Side-chain swaps in a minibinder against the chaperone LcrH/SycD

A protein surface that mixes nonpolar side chains with charged ones poses a chemical problem. A partner must cover the oily groups closely without cutting off any charge from both water and a compensating group. The largely helical target here, the type III secretion low calcium response chaperone LcrH/SycD from Variovorax, presented such a surface.

Target sequence: MTSLHSGAERAPNVPAAPDAPGNLDTLLRDLQERVRTVTQRLSEPQLNSIYSAAYNLLQQGAPDRAARMFDMLIGLRPDRARYWHAAGICRRRQEEFAIAVEAFGRAFELDPAFLDCGLMQAESMLLMQRRAEAAQVLDRVEAMAREQGNGPAMARAEGLRELIKGPKA

Starting minibinder, 79 residues: MSSLARDFLEDFIEPPPEDGNLEILLAALPEGLDDLDPRDRIVALRRQAEAYSGINGGIGELLAFFADNDQAELEEEEA

Modelled complex:
């Protein structure tokens, strides 16, 4: 069973109910579960509809509005790397690089084969002068690109690494 | 220096799945939502959700979801 990426905040030490209060407490929990399920029951086509609207907003040059919709998607399905990646792109376009590093990092953690996440994370780190951290991320990108035989991702990683070194020694 | 790496990498997000052309959703959104205060925006979204419930139930549910999300945000800000 795979846990959600950001599973529910741990409620500290919630004790079992002192006495099982019979059927009333169970009924109340069932009703609360149904309310949460209704708000979380967007079907895959409905989730894809939100994604498509956010995509279109981003293509039209509205990254702030697109980010809001990708944030909704993350709230509904925090285990989807592509949502975190898209949110990171929106934040990058708004030059919010600290937030972009976080979003790309979560996407890359969820899917280590999604190398664009690592590349964009490293780029955002470089824009914040976090060169050592960017190099560590690029090491992971290059290792996975090698496993995949992914020449284009390797070339992009090498290009970013040259920016760490500068144009000359 | 702020744009150095950005100028180097072109960004890209994955295109939506096959049903990703959502001109219907974009056309269903009330005009000028960003110019409305939060309460008026919520009302506009709920009115539109009701209008779509008999036409396209999936779009109606999405519009209602947007309104409920905005309502929750408004309540957190005013709490």
């Amino acid at each position: 069973m795979t846990s959600l990426h950001s599973g529910a905040e741990r409620a500290p030490n919630v004790p079992a109910a002192p006495d099982a209060p019979g059927n009333l407490d169970t009924l109340l929990r069932d009703l609360q579960e149904r309310v949460r399920t209704v708000t979380q029951r967007l079907s895959e086509p409905q989730l894809n509809s939100i994604y498509s609207a956010a995509y279109n907003l981003l293509q039209q040059g509205a990254p702030d509005r697109a980010a809001r919709m990708f944030d909704m998607l993350i709230g509904l399905r925090p285990d989807r790397a592509r949502y975190w990646h898209a949110a990171g792109i929106c934040r990058r376009r708004q030059e919010e690089f600290a937030i972009a590093v976080e979003a790309f990092g979560r996407a890359f953690e969820l899917d280590p084969a999604f190398l664009d996440c690592g590349l964009m994370q490293a780029e955002s780190m470089l824009l914040m002068q976090r060169r050592a951290e960017a190099a560590q991320v690029l090491d992971r990108v290059e290792a996975m690109a090698r496993e995949q035989g992914n020449g284009p991702a390797m070339a992009r990683a090498e290009g970013l690494r040259e920016l760490i070194k500068g144009p000359k020694a | 220096m702020s744009s150095l790496a950005r100028d180097f990498l072109e960004d890209f997000i994955e295109p939506p799945p096959e049903d990703g052309n959502l001109e219907i959703l974009l056309a269903a959104l009330p005009e000028g939502l960003d110019d409305l205060d939060p309460r008026d925006r919520i009302v506009a979204l709920r009115r539109q959700a009701e209008a779509y419930s008999g036409i396209n139930g999936g779009i109606g549910e999405l519009l209602a979801f947007f309104a409920d999300n905005d309502q929750a945000e408004l309540e957190e800000e005013e709490a």

All structures and outcomes came from computational prediction, and none was tested by experiment. Each trial made one swap in the template, meaning the best design so far, and was compared with it. The first template was the starting binder, which could not be placed on the target with confidence.

Trial 1. Following the swap of phenylalanine 8 to tyrosine, in a binder loop, the target was predicted to be bound about as well as by the template. Tyr8 only grazed the target's Glu123 and Arg156. The added hydroxyl apparently offered little, and the swap was not kept.

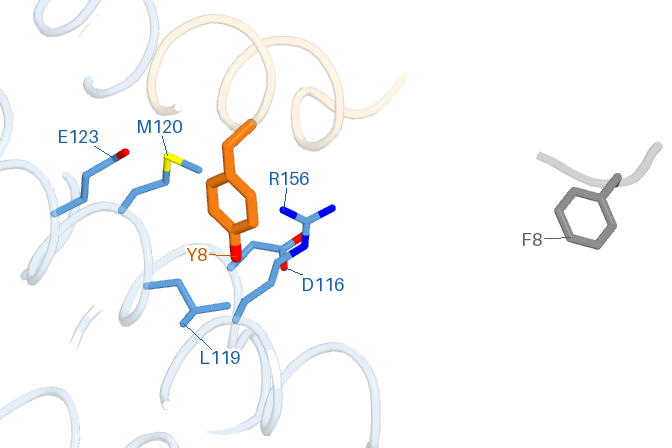
Phenylalanine 8 to tyrosine, overlaid near target Met120, Glu123 and Arg156, with the old side chain gray, the new one orange and target residues blue. In every panel, a dashed line is a polar contact in that particular model; the discussion ignores those that don't recur across predictions.

Trial 2. When introduced into the same loop, leucine 9 to phenylalanine impaired predicted binding. The swap replaced a branched side chain with a larger, flat ring, but neither design had a reliable placement, so contacts could not explain the decline. Leu9 stayed.

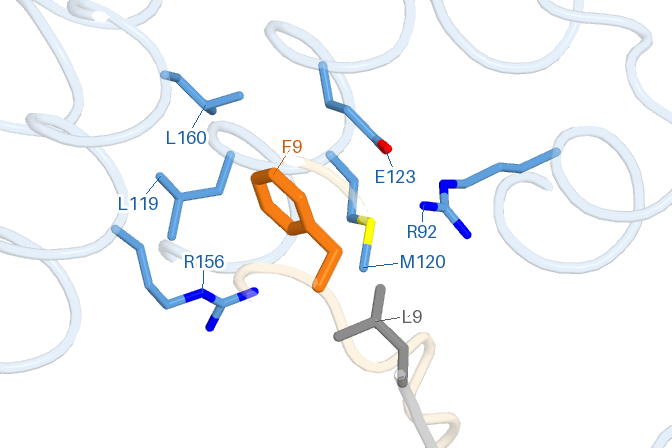
Leucine 9 to phenylalanine, overlaid near target Leu119, Met120, Glu123 and Arg156.

Trial 3. All told, the glutamate 61 to glutamine variant was expected to bind more weakly. It removed a negative charge from the binder's third helix while nearly preserving shape. The charge may have been useful, although the complex remained too uncertain to identify a partner. Glu61 was retained.

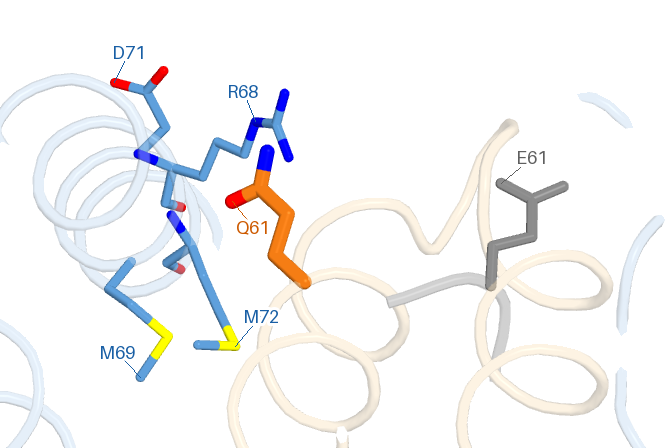
Glutamate 61 to glutamine, overlaid near target Arg68, Met69, Asp71 and Met72.

Trial 4. With proline 15 changed to leucine, predicted binding was worse than the template's. No dependable contacts were available for either design. Proline's ring restricts the backbone, so leucine may have loosened this binder loop. The swap was discarded.

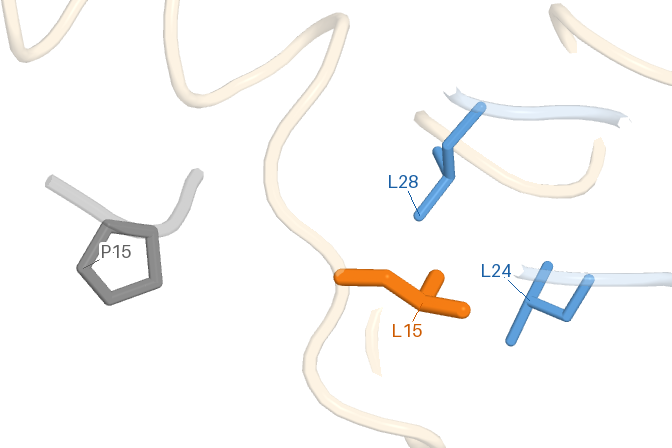
Proline 15 to leucine, overlaid near target Leu24 and Leu28.

Trial 5. Introducing alanine 5 to arginine, in the binder's first loop, had little effect on predicted binding. Arg5 lay against the target's Leu127, as the hydrocarbon stem of an arginine allows. That contact brought no clear advantage, and the template was unchanged.

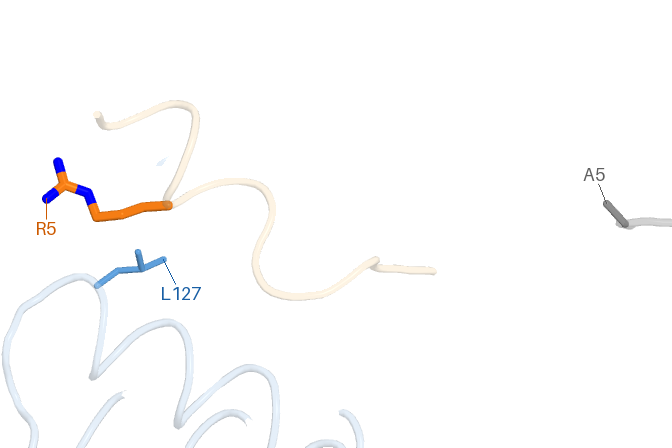
Alanine 5 to arginine, overlaid near target Leu127.

Trial 6. The glycine 20 to lysine variant was predicted to bind far more strongly. Lys20, in the binder's first helix, made no lasting contact with the target, so direct interaction did not explain the gain. Glycine is flexible and a poor helix former, and lysine may have steadied the helix and the adjoining loop. This variant, whose contacts could now be traced, became the template.

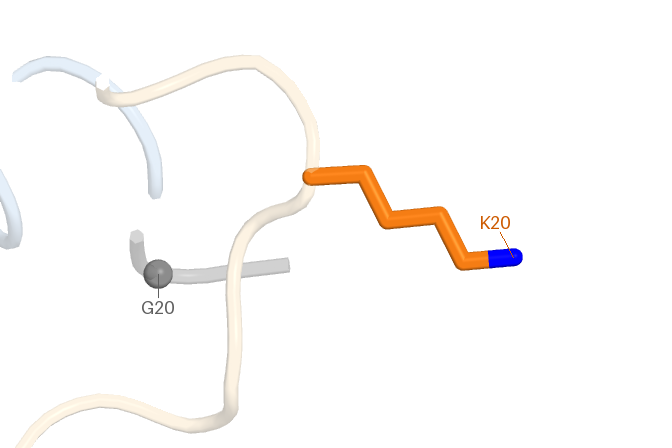
Glycine 20 to lysine in overlay, with no target residue near enough to draw.

Trial 7. Following the swap of glutamate 14 to arginine, the target was predicted to be bound far worse. In the template, this loop residue formed a salt bridge with the target's Arg82 and a backbone hydrogen bond to Tyr51. Arg14 kept the hydrogen bond but lost the bridge, probably because two positive charges now met. The binder also shifted: its Phe65 left the target's Arg41 for Ile50, and its Asp68 lost a salt bridge to Arg41. Glu14 was retained.

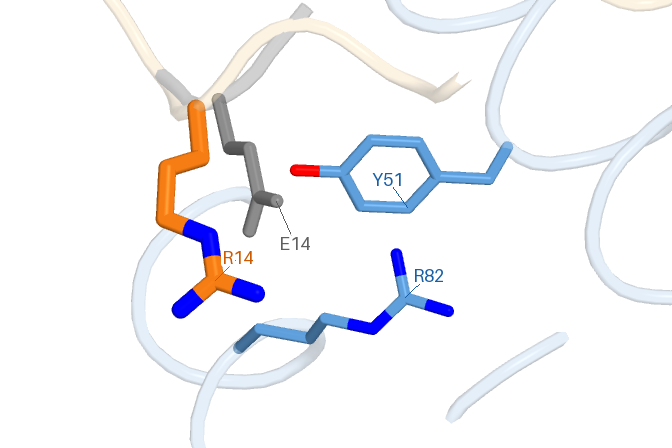
Glutamate 14 to arginine, with target Tyr51 and Arg82.

Trial 8. When introduced into this binder, aspartate 11 to tryptophan severely impaired predicted binding. From its loop, Asp11 had rested against the target's Ile89 and Arg93 and formed salt bridges with both Arg92 and Arg93. The variant had no reliable placement. A bulky, neutral ring presumably could not replace a compact carboxylate between two arginines, and the swap was dropped.

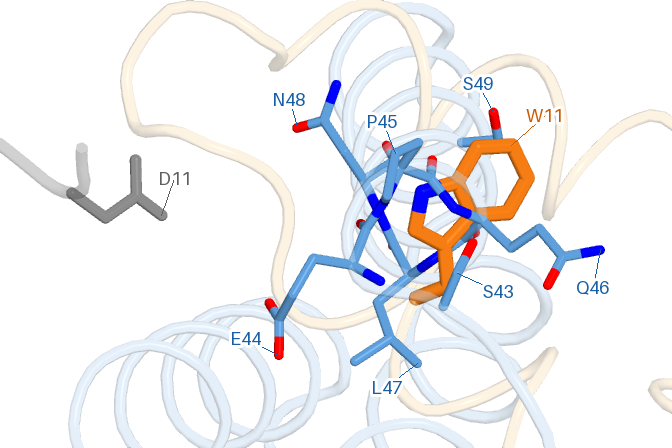
Aspartate 11 to tryptophan, laid onto the template's complex, with target Ser43 through Ser49 drawn.

Trial 9. Overall, the glutamate 14 to aspartate variant was expected to bind far more weakly. The links from Glu14 to the target's Arg82 and Tyr51 gave way to an uncertain complex, although the charge was conserved. Aspartate is one methylene shorter, so trials 7 and 9 together suggested that this template needed both the negative charge and the reach of glutamate. Glu14 stayed.

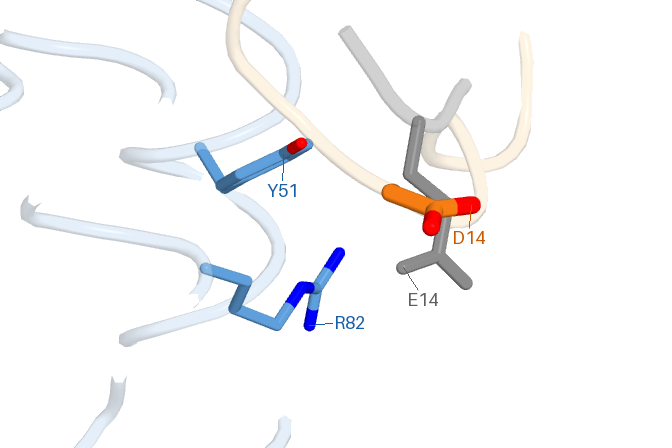
Glutamate 14 to aspartate, overlaid near target Tyr51 and Arg82.

Trial 10. After proline 16 was changed to glutamine, predicted binding fell far below the template's. Pro16, in the binder loop, had nestled against the target's Tyr51, Ser52 and Tyr55, whereas the variant could not be positioned with confidence. Proline stacks well on aromatic rings and stiffens the chain, and a flexible, polar glutamine probably gave up both benefits. Pro16 was kept.

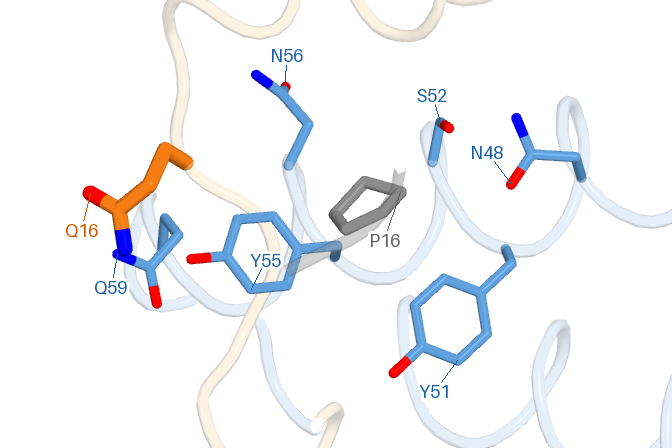
Proline 16 to glutamine, overlaid near target Tyr51, Ser52 and Tyr55.

Trial 11. Introducing leucine 33 to tyrosine improved predicted binding. Neither side chain at this loop position touched the target consistently, but the binder's nearby Asp35 gained a salt bridge with the target's Arg65. The effect was probably indirect, perhaps an adjustment of the loop that brought its acidic residues toward the target. Tyr33 joined Lys20 in the template.

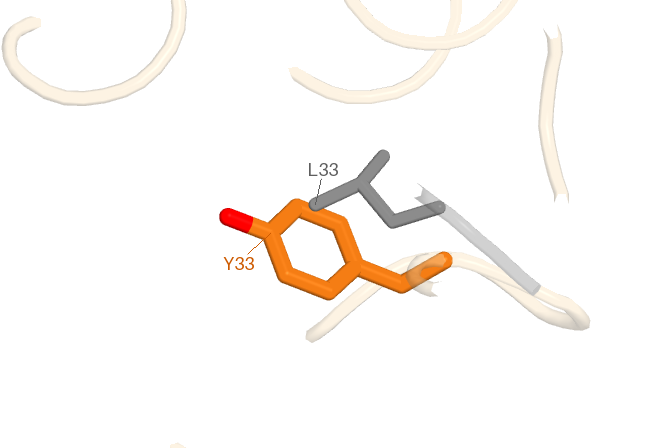
Leucine 33 to tyrosine, with no target residue near enough to draw.

Trial 12. All told, the leucine 22 to alanine variant was predicted to bind more strongly. Both residues, in the binder's first helix, lay against the target's Ser52 and Ala53, but the surrounding contacts changed. Binder Leu25 moved from the target's Ser49 to Ile50, binder Leu26 reached Ala53, and the backbone of binder Leu9 gained a hydrogen bond to Glu123. In exchange, the backbone bond from binder Glu14 to the target's Tyr51 was lost, as was the contact of binder Pro17 with Asn48. A small methyl group may have let the helix settle more snugly. Ala22 was carried forward.

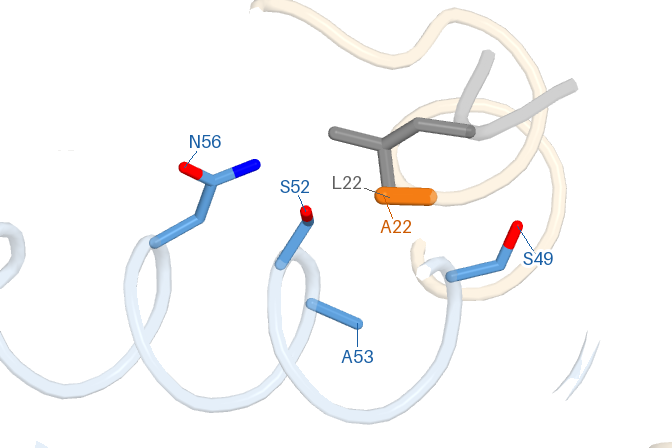
Leucine 22 to alanine, with target Ser49, Ser52, Ala53 and Asn56.

Trial 13. Following the swap of leucine 62 to tyrosine, in the binder's third helix, the target was predicted to be bound less well. Leu62 had fitted against the target's Leu42, Gln46 and Ile50. Tyr62 kept the latter two but traded Leu42 for the polar Ser49. Binder Leu25 also lost touch with Ile50, and binder Asp68 no longer lay against Arg41. The longer ring seemed to disturb a closely fitted nonpolar cluster, and Leu62 stayed.

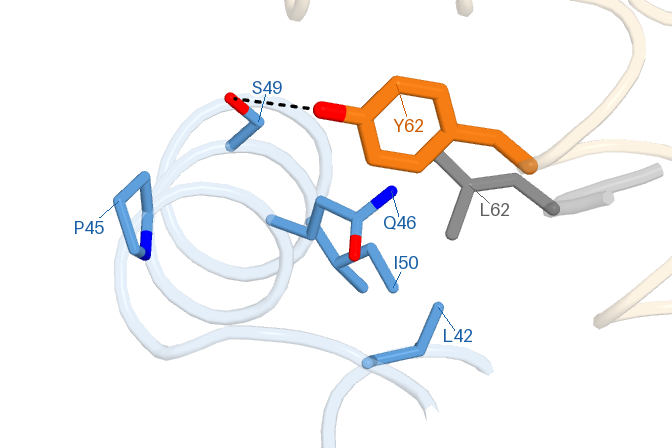
Leucine 62 to tyrosine, with target Leu42, Gln46, Ser49 and Ile50.

Trial 14. When introduced into the first loop, alanine 5 to methionine left predicted binding about the same. Ala5 had only brushed the target's Glu123 and Leu127, while Met5 lay against Leu127 and Leu163. As with arginine in trial 5, extra contact brought no clear return, suggesting a peripheral position. The template kept Ala5.

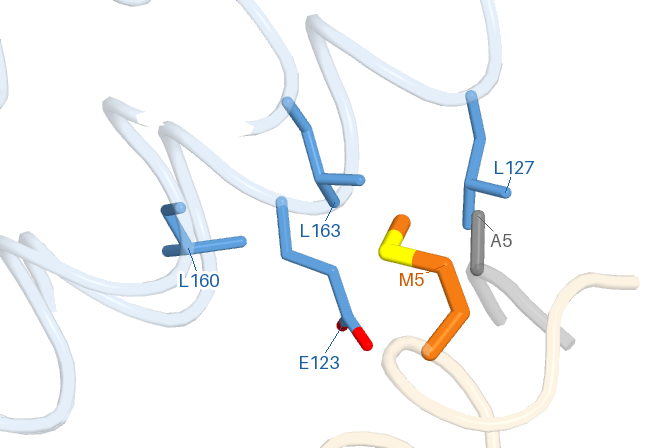
Alanine 5 to methionine, with target Glu123, Leu127 and Leu163.

Trial 15. The phenylalanine 66 to tyrosine variant was expected to bind far more weakly. Phe66, in the binder's third helix, had pressed against the target's Ile50, Met69 and Met72. Tyr66 kept both methionines but lost Ile50, as did binder Leu25. The hydroxyl was probably unwelcome in such oily surroundings, where it would take up room and struggle to find a hydrogen-bond partner. The swap was rejected.

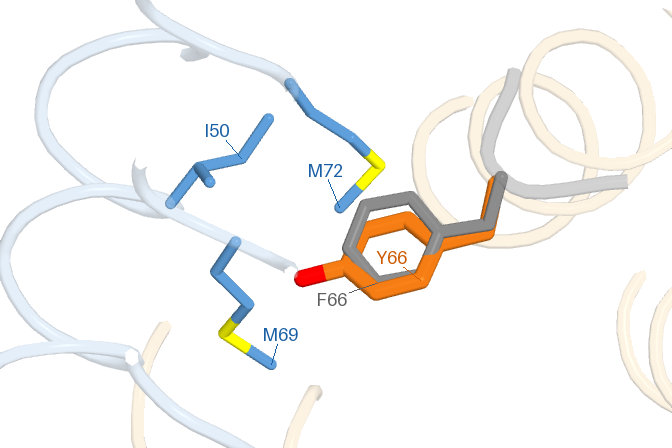
Phenylalanine 66 to tyrosine, with target Ile50, Met69 and Met72.

Trial 16. With arginine 6 changed to lysine, the target was predicted to be bound about as well as before. Arg6, in the binder's first loop, had formed a salt bridge with the target's Glu95, whereas Lys6 found no regular partner. The bridge apparently contributed little, as is common for ion pairs exposed to water. Arg6 remained.

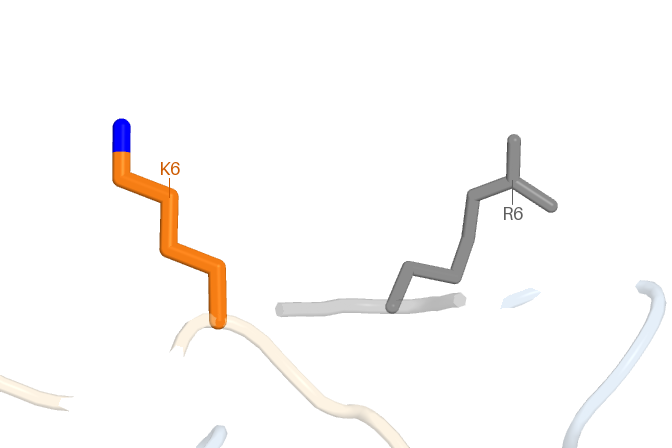
Arginine 6 to lysine in overlay, with no target residue near enough to draw.

Trial 17. Introducing phenylalanine 66 to asparagine greatly impaired predicted binding. In place of the ring's fit against the target's Ile50, Met69 and Met72, there was no trustworthy arrangement at all. Asparagine is smaller than phenylalanine and tyrosine is larger, but both add polarity, which suggested that this position needed a wholly nonpolar side chain. Phe66 was retained.

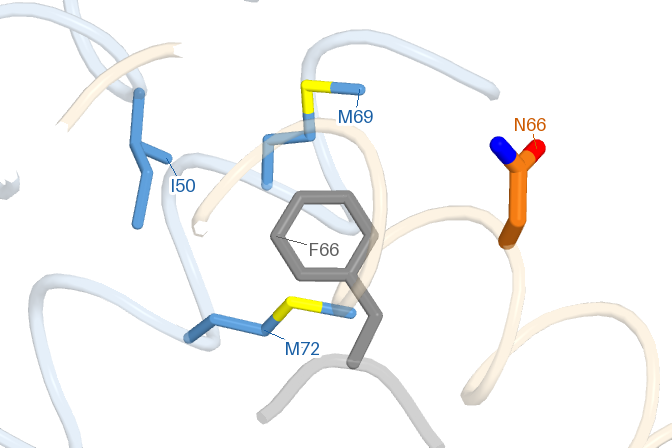
Phenylalanine 66 to asparagine, overlaid near target Ile50, Met69 and Met72.

Trial 18. All told, the aspartate 19 to glutamate variant was predicted to bind far more weakly. Asp19, in the loop just before the binder's first helix, had touched and hydrogen-bonded to the target's Ser49. The variant could not be placed reliably. Since the charge was unchanged, the extra methylene may have spoiled the geometry of that bond or of the helix's first turn. Asp19 stayed.

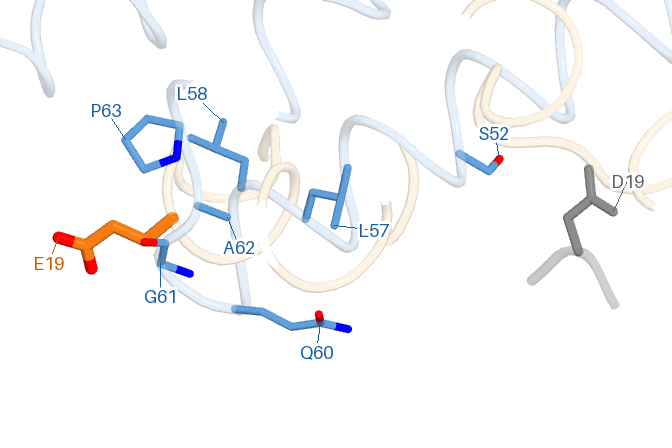
Aspartate 19 to glutamate, laid onto the template's complex, with target Ser52, Leu57, Leu58 and Gln60 among the residues drawn.

The best design was the template from trial 12, carrying glycine 20 to lysine, leucine 33 to tyrosine and leucine 22 to alanine. It was predicted to bind far better than the starting binder, through a confidently modelled interface.

Final sequence: MSSLARDFLEDFIEPPPEDKNAEILLAALPEGYDDLDPRDRIVALRRQAEAYSGINGGIGELLAFFADNDQAELEEEEA

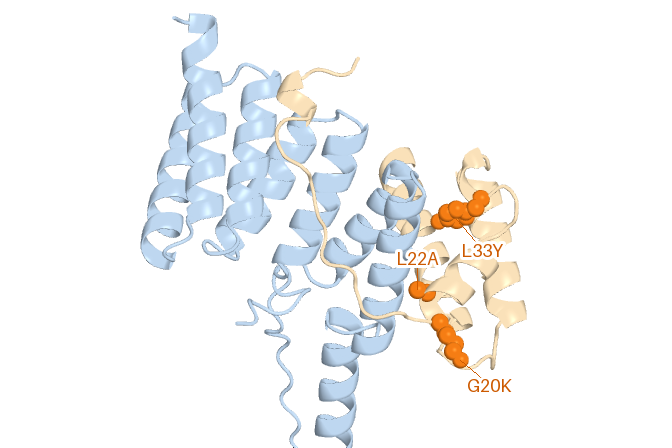
The whole final complex, with the target pale blue, the binder pale orange and the side chains that differ from the start as orange spheres.

Against this target, the predictions favored a nonpolar cluster around its Leu42, Ile50, Met69 and Met72. The binder supplied Leu25, Leu62, Phe65 and Phe66, and tyrosine at 62 or a polar group at 66 was disfavored. Facing the target's Ser52 and Ala53, a small residue was preferred at binder position 22, with Leu26 alongside. Binder Pro15 and Pro16 suited the surface around the target's Tyr55. Binder Phe8, Leu9 and Ile13 covered further nonpolar patches, around Leu160, Met120 and Ile89 respectively.

The predictions also favored acidic side chains of the proper length: binder Asp11 for the target's Arg92 and Arg93, Asp19 for Ser49, and glutamate at 14, although its bridge to Arg82 was not among the final contacts. Binder Asp34 paired with the target's Arg65 and Arg68, and Asp68 with Arg41, but neither was tested by a swap. Away from direct contact, Lys20 and Tyr33 were favored, perhaps for shaping the binder, while the swaps at positions 5 and 6 mattered little. The changes to avoid were removing the loop prolines, altering the charge or reach of the carboxylates at 11, 14 and 19, and adding bulk or polarity to the nonpolar cluster.